A minibinder for a stress-response A/B barrel protein

The target was a stress-response A/B barrel domain-containing protein from Actinomycetes.

Target sequence: MSDAYRHVVLFRLHDGTDDATRDAAVAALASLHDLPGVLEWTVRVSDDTRKGVVVVENALFESEAAFRAFQAHPRHAEAGALLRETADWWVGDYPEPRGRDADEIT

Starting binder sequence: SEEERRAASAALLAVFRRNRDRLSRRARQYILALAVAIPLGFDLERYERAFNRNATPEEREQARRLLVEVGLMRPQ

Predicted complex (target, then binder):
């Protein structure tokens, strides 16, 4: 079994982004939770505003291959296109050993 | 229908890609926000109002032509 794959993105929304566009961007990101290969998916607006409005995407995929397939999905393309026009971003991608919590129950 | 909404979203993304270099940043954001909003069932008039608040006549015409092309607005 290959490692899971962690994908973290900080999106700093451009100053002056109107509320409708911000809401669309956040909702588009949140909607991706049910795509194939996603194990964990959270989208949160940061409490720290020193750098402007920051939206944090924290996702775990079942493998790096699953993450690469996710990137090619049409729904990701729609969200990504909007985010590229609305935010600067920084990405942290790395393999992560999967947890073994289910083994502890038996 | 959801099939119609997905088709409209895909068409918006396609016209965005064909016209990206000719569209202003404001027009690009509007077209892409609609592409996201339609499958999610959001109120499209909200996005139109936000766009029109600051859009120039040229930007409004560019957006209108693309919306007519994809069937979201009636031809003049």
């Amino acid at each position: 079994m290959s490692d899971a794959y962690r994908h973290v993105v900080l999106f700093r929304l451009h100053d002056g982004t109107d509320d409708a566009t911000r809401d669309a961007a956040v909702a588009a990101l949140a909607s991706l939770h049910d795509l194939p290969g996603v194990l964990e998916w959270t989208v949160r607006v940061s409490d720290d505003t020193r750098k402007g409005v920051v939206v944090v995407e924290n996702a775990l995929f079942e493998s790096e291959a699953a993450f690469r397939a996710f990137q090619a999905h049409p729904r990701h393309a729609e969200a990504g296109a909007l985010l590229r026009e609305t935010a600067d971003w920084w990405v942290g991608d790395y393999p992560e050993p999967r947890g073994r919590d289910a083994d502890e129950i038996t | 229908s959801e099939e119609e909404r997905r088709a409209a979203s895909a068409a918006l993304l396609a016209v965005f890609r064909r016209n990206r270099d000719r569209l202003s940043r404001r027009a690009r954001q509007y077209i892409l926000a609609l592409a996201v909003a339609i499958p999610l069932g959001f109120d499209l008039e909200r996005y139109e109002r936000a766009f029109n608040r600051n859009a120039t006549p040229e930007e409004r015409e560019q957006a209108r032509r693309l919306l007519v092309e994809v069937g979201l607005m009636r031809p003049q």

All structures and binding effects described here were computed rather than measured.

The first variant combined R26K and L40I in the binder's second helix. R26 had no lasting contact with the target, while L40 rested against target A27. This variant was predicted to be a weaker binder than the starting sequence, which remained the working design. K26 stayed clear of the target and I40 still met A27, but binder V36 lost contact with target L82. Branching nearer the backbone at position 40 may have disturbed the packing, though the pair did not isolate that effect.

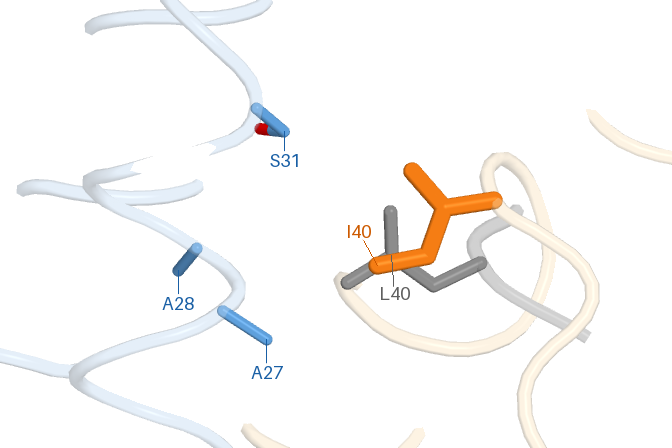
L40I beside target A27, A28 and S31, with the old side chain gray, the new one orange and target residues blue. Each close-up shows one of several predicted models, with close polar atoms joined by dashes; only those that persist from model to model count as bonds in the text.

R17Q and L32K came next. Binder R17, in the first helix, only grazed target A77, whereas L32, in the second, lay against target A81, L82 and E85. Predicted binding strength was far lower than for the working design. No reliable bound arrangement emerged, so new contacts could not be assigned. A likely cause was the cost of placing a charged lysine against a largely nonpolar patch.

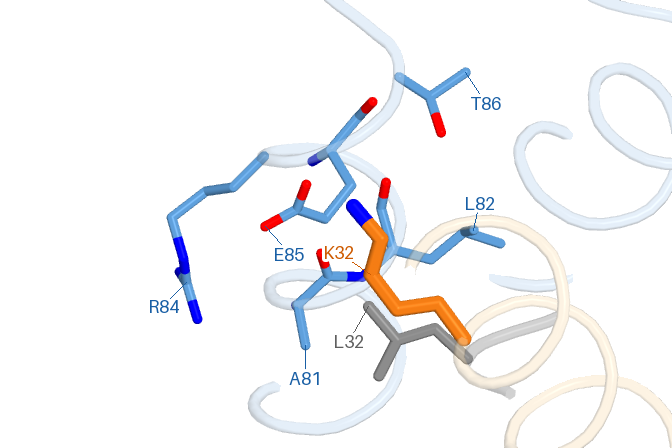
L32K overlaid on the working design's pose, near target A81, L82 and E85.

Another variant paired R6K with L32I. Binder R6, in the first helix, formed a salt bridge with target E78, and L32 covered target A81, L82 and E85. The computed strength of binding persisted, and neither substitution was kept. I32 covered the same patch, suggesting that another aliphatic side chain could serve there. The salt bridge disappeared, as did hydrogen bonds from binder S9 and R25, perhaps offset by new contacts from binder Y47 and A50 to target A20 and D18, respectively.

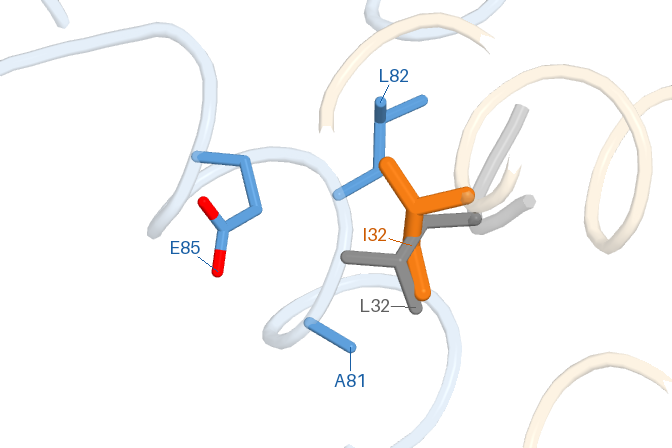
L32I beside target A81, L82 and E85.

R26K was then tried alone, replacing an arginine with no regular partner on the target. It was judged neutral for predicted binding and was not retained. K26 brushed target G16 and D18, while binder R25 lost its hydrogen bond to the backbone of target E85. This tolerance pointed to L40I as the likelier cause of the first variant's decline.

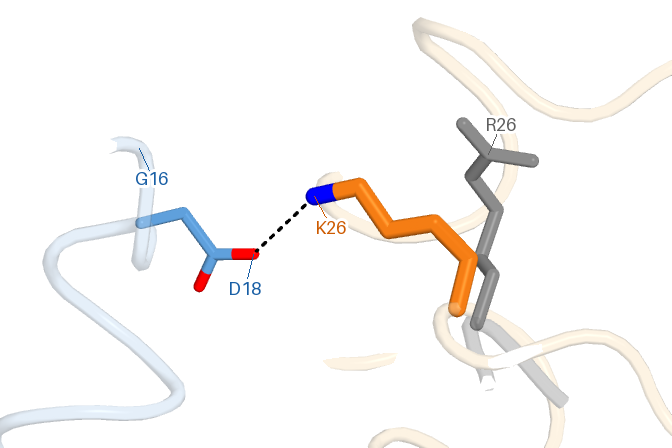
R26K beside target G16 and D18.

V36W and R46N were introduced together. Binder V36, in the second helix, touched target A24, A28 and L82; R46, in the third, lay against target A20 and formed a salt bridge with D23. The variant was about the same in modelled binding, and the working design stood. W36 reached target A28, S31, A79 and L82, while N46 lacked the salt bridge and scarcely met A20. The broad indole ring may have compensated for that loss.

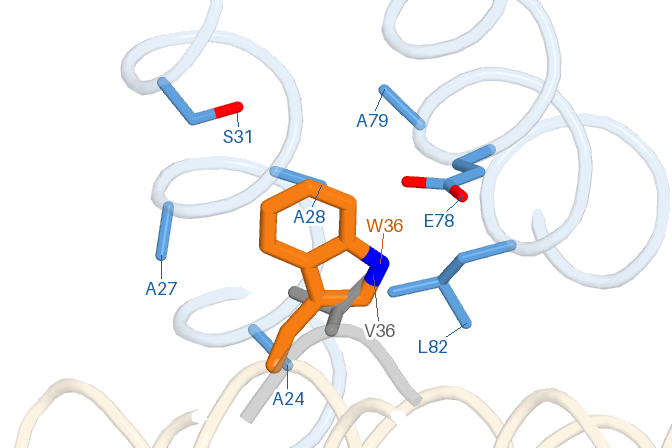
V36W among target A28, S31, A79, L82 and their neighbours.

V68I altered a residue in the binder's fourth helix that made no sustained target contact. Predicted binding strength seemed level with the working design, and valine was retained. I68 also lay away from the interface, where an extra methylene group presumably mattered little.

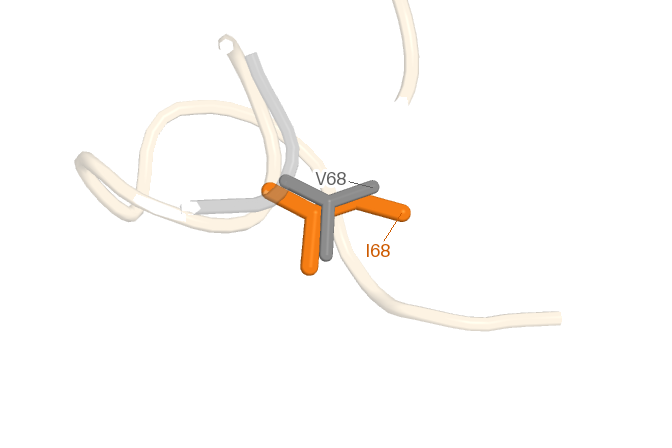
V68I, with no target residue near enough to be drawn.

The next variant carried V36D and R46K, replacing the binder valine that met target A24, A28 and L82 and the arginine that met target A20 and D23. The computed strength of binding shrank sharply. The complex could not be modelled with confidence. Because lysine preserved the positive charge at position 46, the likelier fault was aspartate, whose carboxylate would have to shed water against a nonpolar surface.

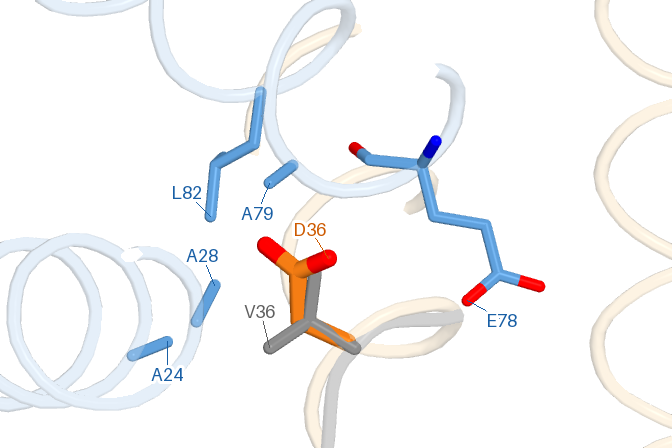
V36D overlaid on the working design's pose, near target A24, A28 and L82.

A37L was combined with Y47H. Binder A37, in the second helix, had no stable target contact, and Y47, in the third, leaned on target A20 and A24. The pair was a predicted winner for binding and became the working design. L37 reached A24, while H47 stayed against A20 and hydrogen-bonded to its backbone. Binder L40 also gained target S31, although binder S9 and V36 lost their contacts with target E78 and L82, respectively. Leucine may have taken over the nonpolar packing while histidine supplied a polar anchor, but neither could be credited alone.

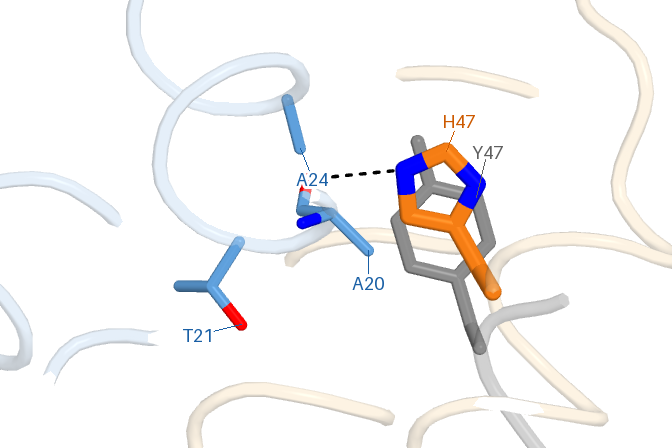
Y47H beside target A20, T21 and A24.

L44P changed a residue in the binder's third helix that did not regularly touch the target. This variant was predicted to be a weaker binder than the working design and was discarded. P44 made no lasting contact either, so contacts did not explain the result. Proline lacks a backbone amide hydrogen and may have distorted the helix carrying binder R46 and H47.

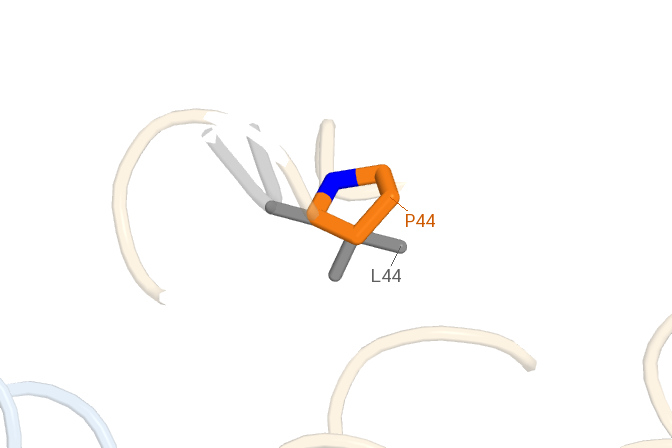
L44P, with no target residue within drawing range.

P39S replaced a proline in the binder's second helix that had no settled target partner. Computed binding strength seemed level with the working design, so proline stayed. S39 hydrogen-bonded to target E78, as did binder S9, but binder L37 and F42 lost their packing against target A24 and A27, respectively. The gains and losses may have roughly cancelled.

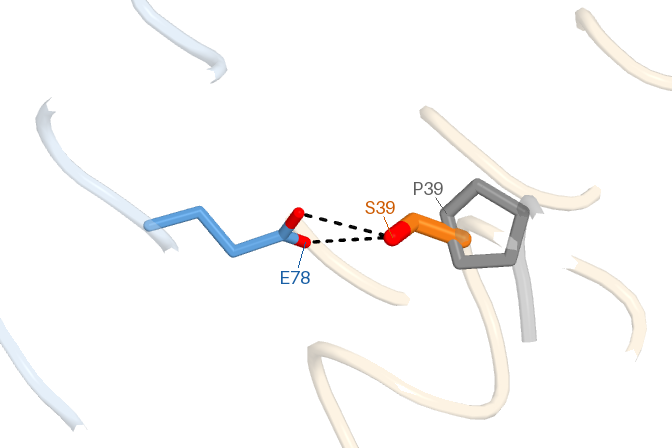
P39S beside target E78.

Q29R was tried with the reversion H47Y. Binder Q29, in the second helix, touched target E85, and H47 touched target A20, each hydrogen-bonding to its partner's backbone. The predicted strength of binding shrank, and both substitutions were dropped. R29 kept the E85 contacts and added a hydrogen bond to target H14, while Y47 met target A20 and A24 without the backbone bond. Losing that bond may have mattered, although a cost from arginine could not be excluded.

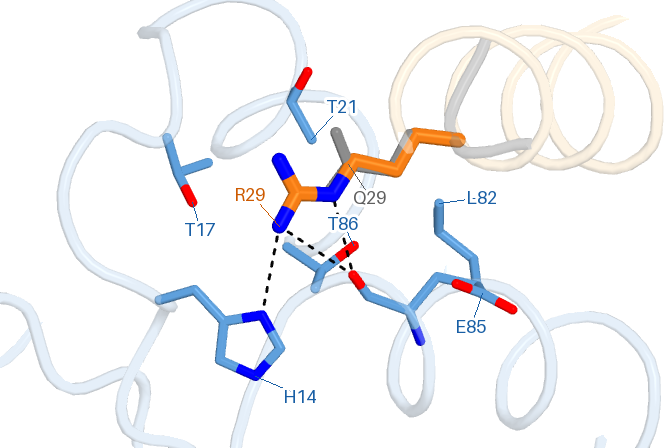
Q29R near target H14, E85 and T86.

L13F changed a leucine in the binder's first helix that rested against target E78. The substitution was a winner for modelled binding and joined the working design. F13 met the same glutamate, so no new partner accounted for the gain. Its flat ring plausibly covered the nonpolar stem of E78 more fully.

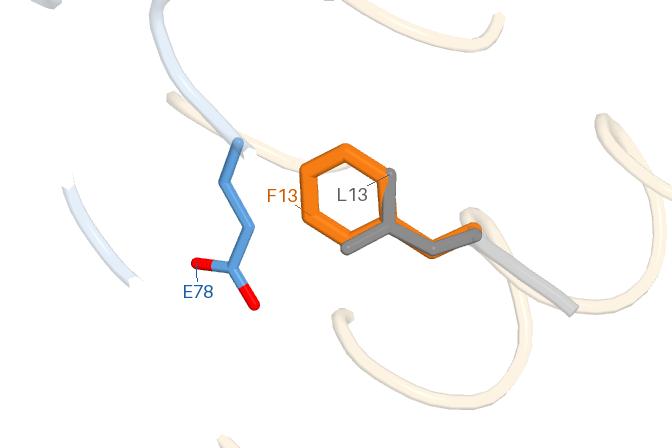
L13F beside target E78.

L40I was next paired with A50S. Binder L40 now lay against target A27 and S31, while A50, in the third helix, skimmed target D18 and A20. The variant was expected to be a weaker binder than the working design and was set aside. S50 gained a hydrogen bond to D18, but I40 hardly reached A27 and S31. Together with the first variant, this suggested that leucine's shape fitted that surface better.

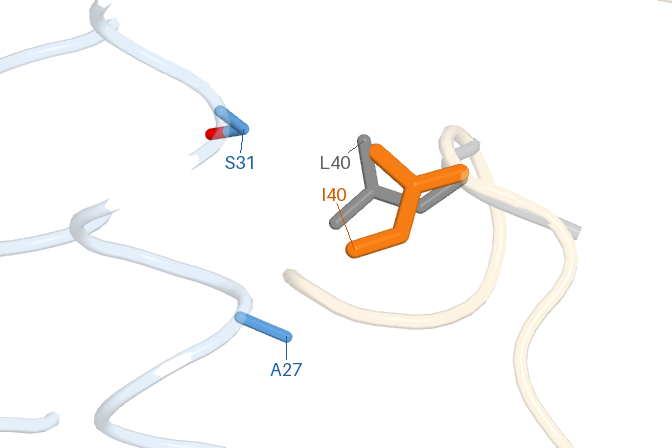
L40I beside target A27 and S31.

V36S came with R60V. Binder V36 by now rested on target A28, and R60, in the fourth helix, had no persistent target contact. Predicted binding strength was lower than for the working design, which was kept. S36 made only glancing contact with target A28, E78 and L82, and V60 stayed off the interface. A preference for nonpolar side chains at position 36 would fit the serine, aspartate and tryptophan results, though none was tested alone.

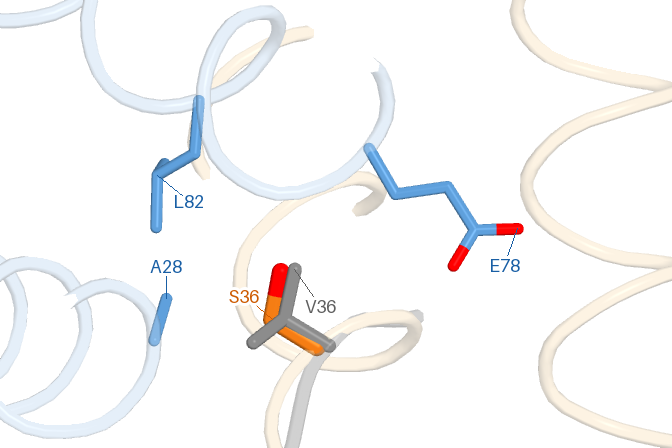
V36S beside target A28, E78 and L82.

F13T and A50L replaced the binder ring lying on target E78 and the alanine at the fringe of target D18 and A20. The modelled strength of binding shrank greatly, and the pair was rejected. T13 scarcely reached E78, while L50 pressed against D18. Lost aromatic coverage and a nonpolar group crowding a carboxylate could both have contributed.

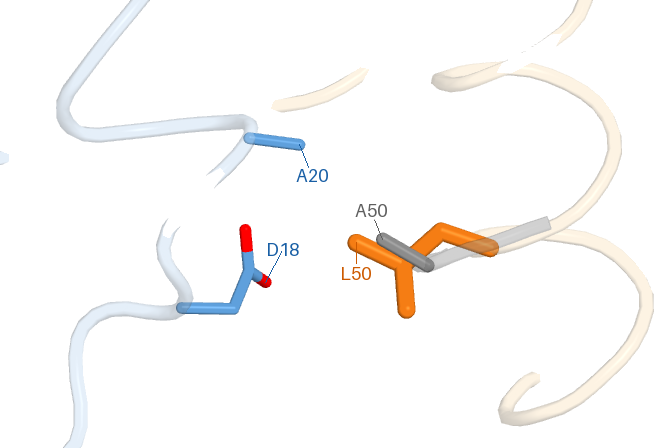
A50L beside target D18 and A20.

F13H was combined with Q29K. Binder F13 covered target E78, and Q29 touched target E85 and hydrogen-bonded to its backbone. The pair was a heavy loser for predicted binding and was not adopted. H13 and K29 still met those partners, but the backbone bond vanished and binder L32 parted from E85. New salt bridges from binder R20 and R25 to E85 apparently could not offset those losses, the more polar ring at position 13, or both.

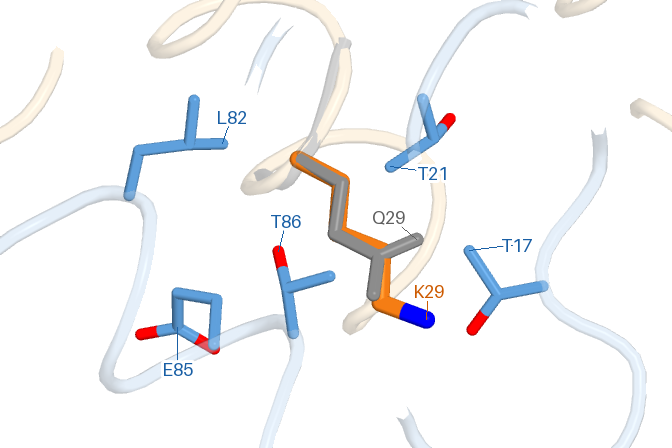
Q29K near target L82, E85 and T86.

The best design overall carried L13F, A37L and Y47H, and was predicted to bind far better than the starting sequence, with a confidently modelled interface.

Final binder sequence: SEEERRAASAALFAVFRRNRDRLSRRARQYILALAVLIPLGFDLERHERAFNRNATPEEREQARRLLVEVGLMRPQ

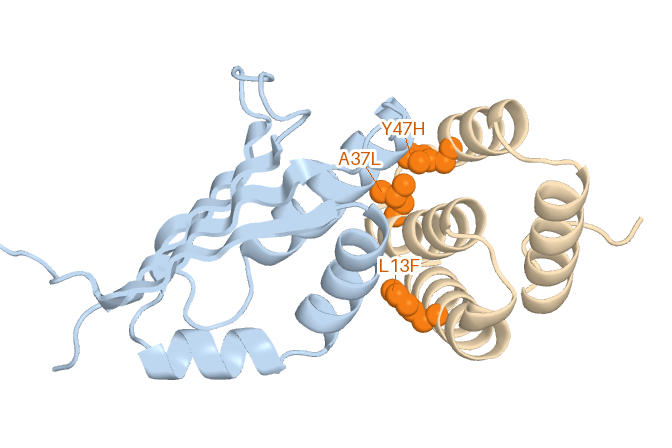
The final complex, with the target pale blue, the binder pale orange and side chains differing from the start as orange spheres.

The predictions favored a nonpolar face on the binder's second helix, laid across the target's alanine-rich helices. Binder L32 covered target A81, L82 and E85, with isoleucine apparently tolerated. Binder V36 met target A28, L37 met target A24, and L40 met target A27 and S31, supported by binder F42 from the adjoining loop. In the first helix, phenylalanine at position 13, against target E78, gave the only gain traced to a single substitution.

Around this face, the favored design placed polar side chains. Binder Q29 and H47 hydrogen-bonded to the target backbone at E85 and A20, respectively, and binder R25 to target H14. Salt bridges joined binder R28 to target E85 and binder R46 to target D23, although the latter could be given up in the presence of W36.

The predictions argued against proline at binder position 44 and, on the evidence of paired substitutions, against charge at 32, small polar or acidic residues at 36, isoleucine at 40, and polar replacements for F13. Added hydrogen bonds or salt bridges did not ensure better predicted binding, which seemed to depend more on well-fitted nonpolar surfaces and on keeping the bonds to the target's backbone at E85 and A20.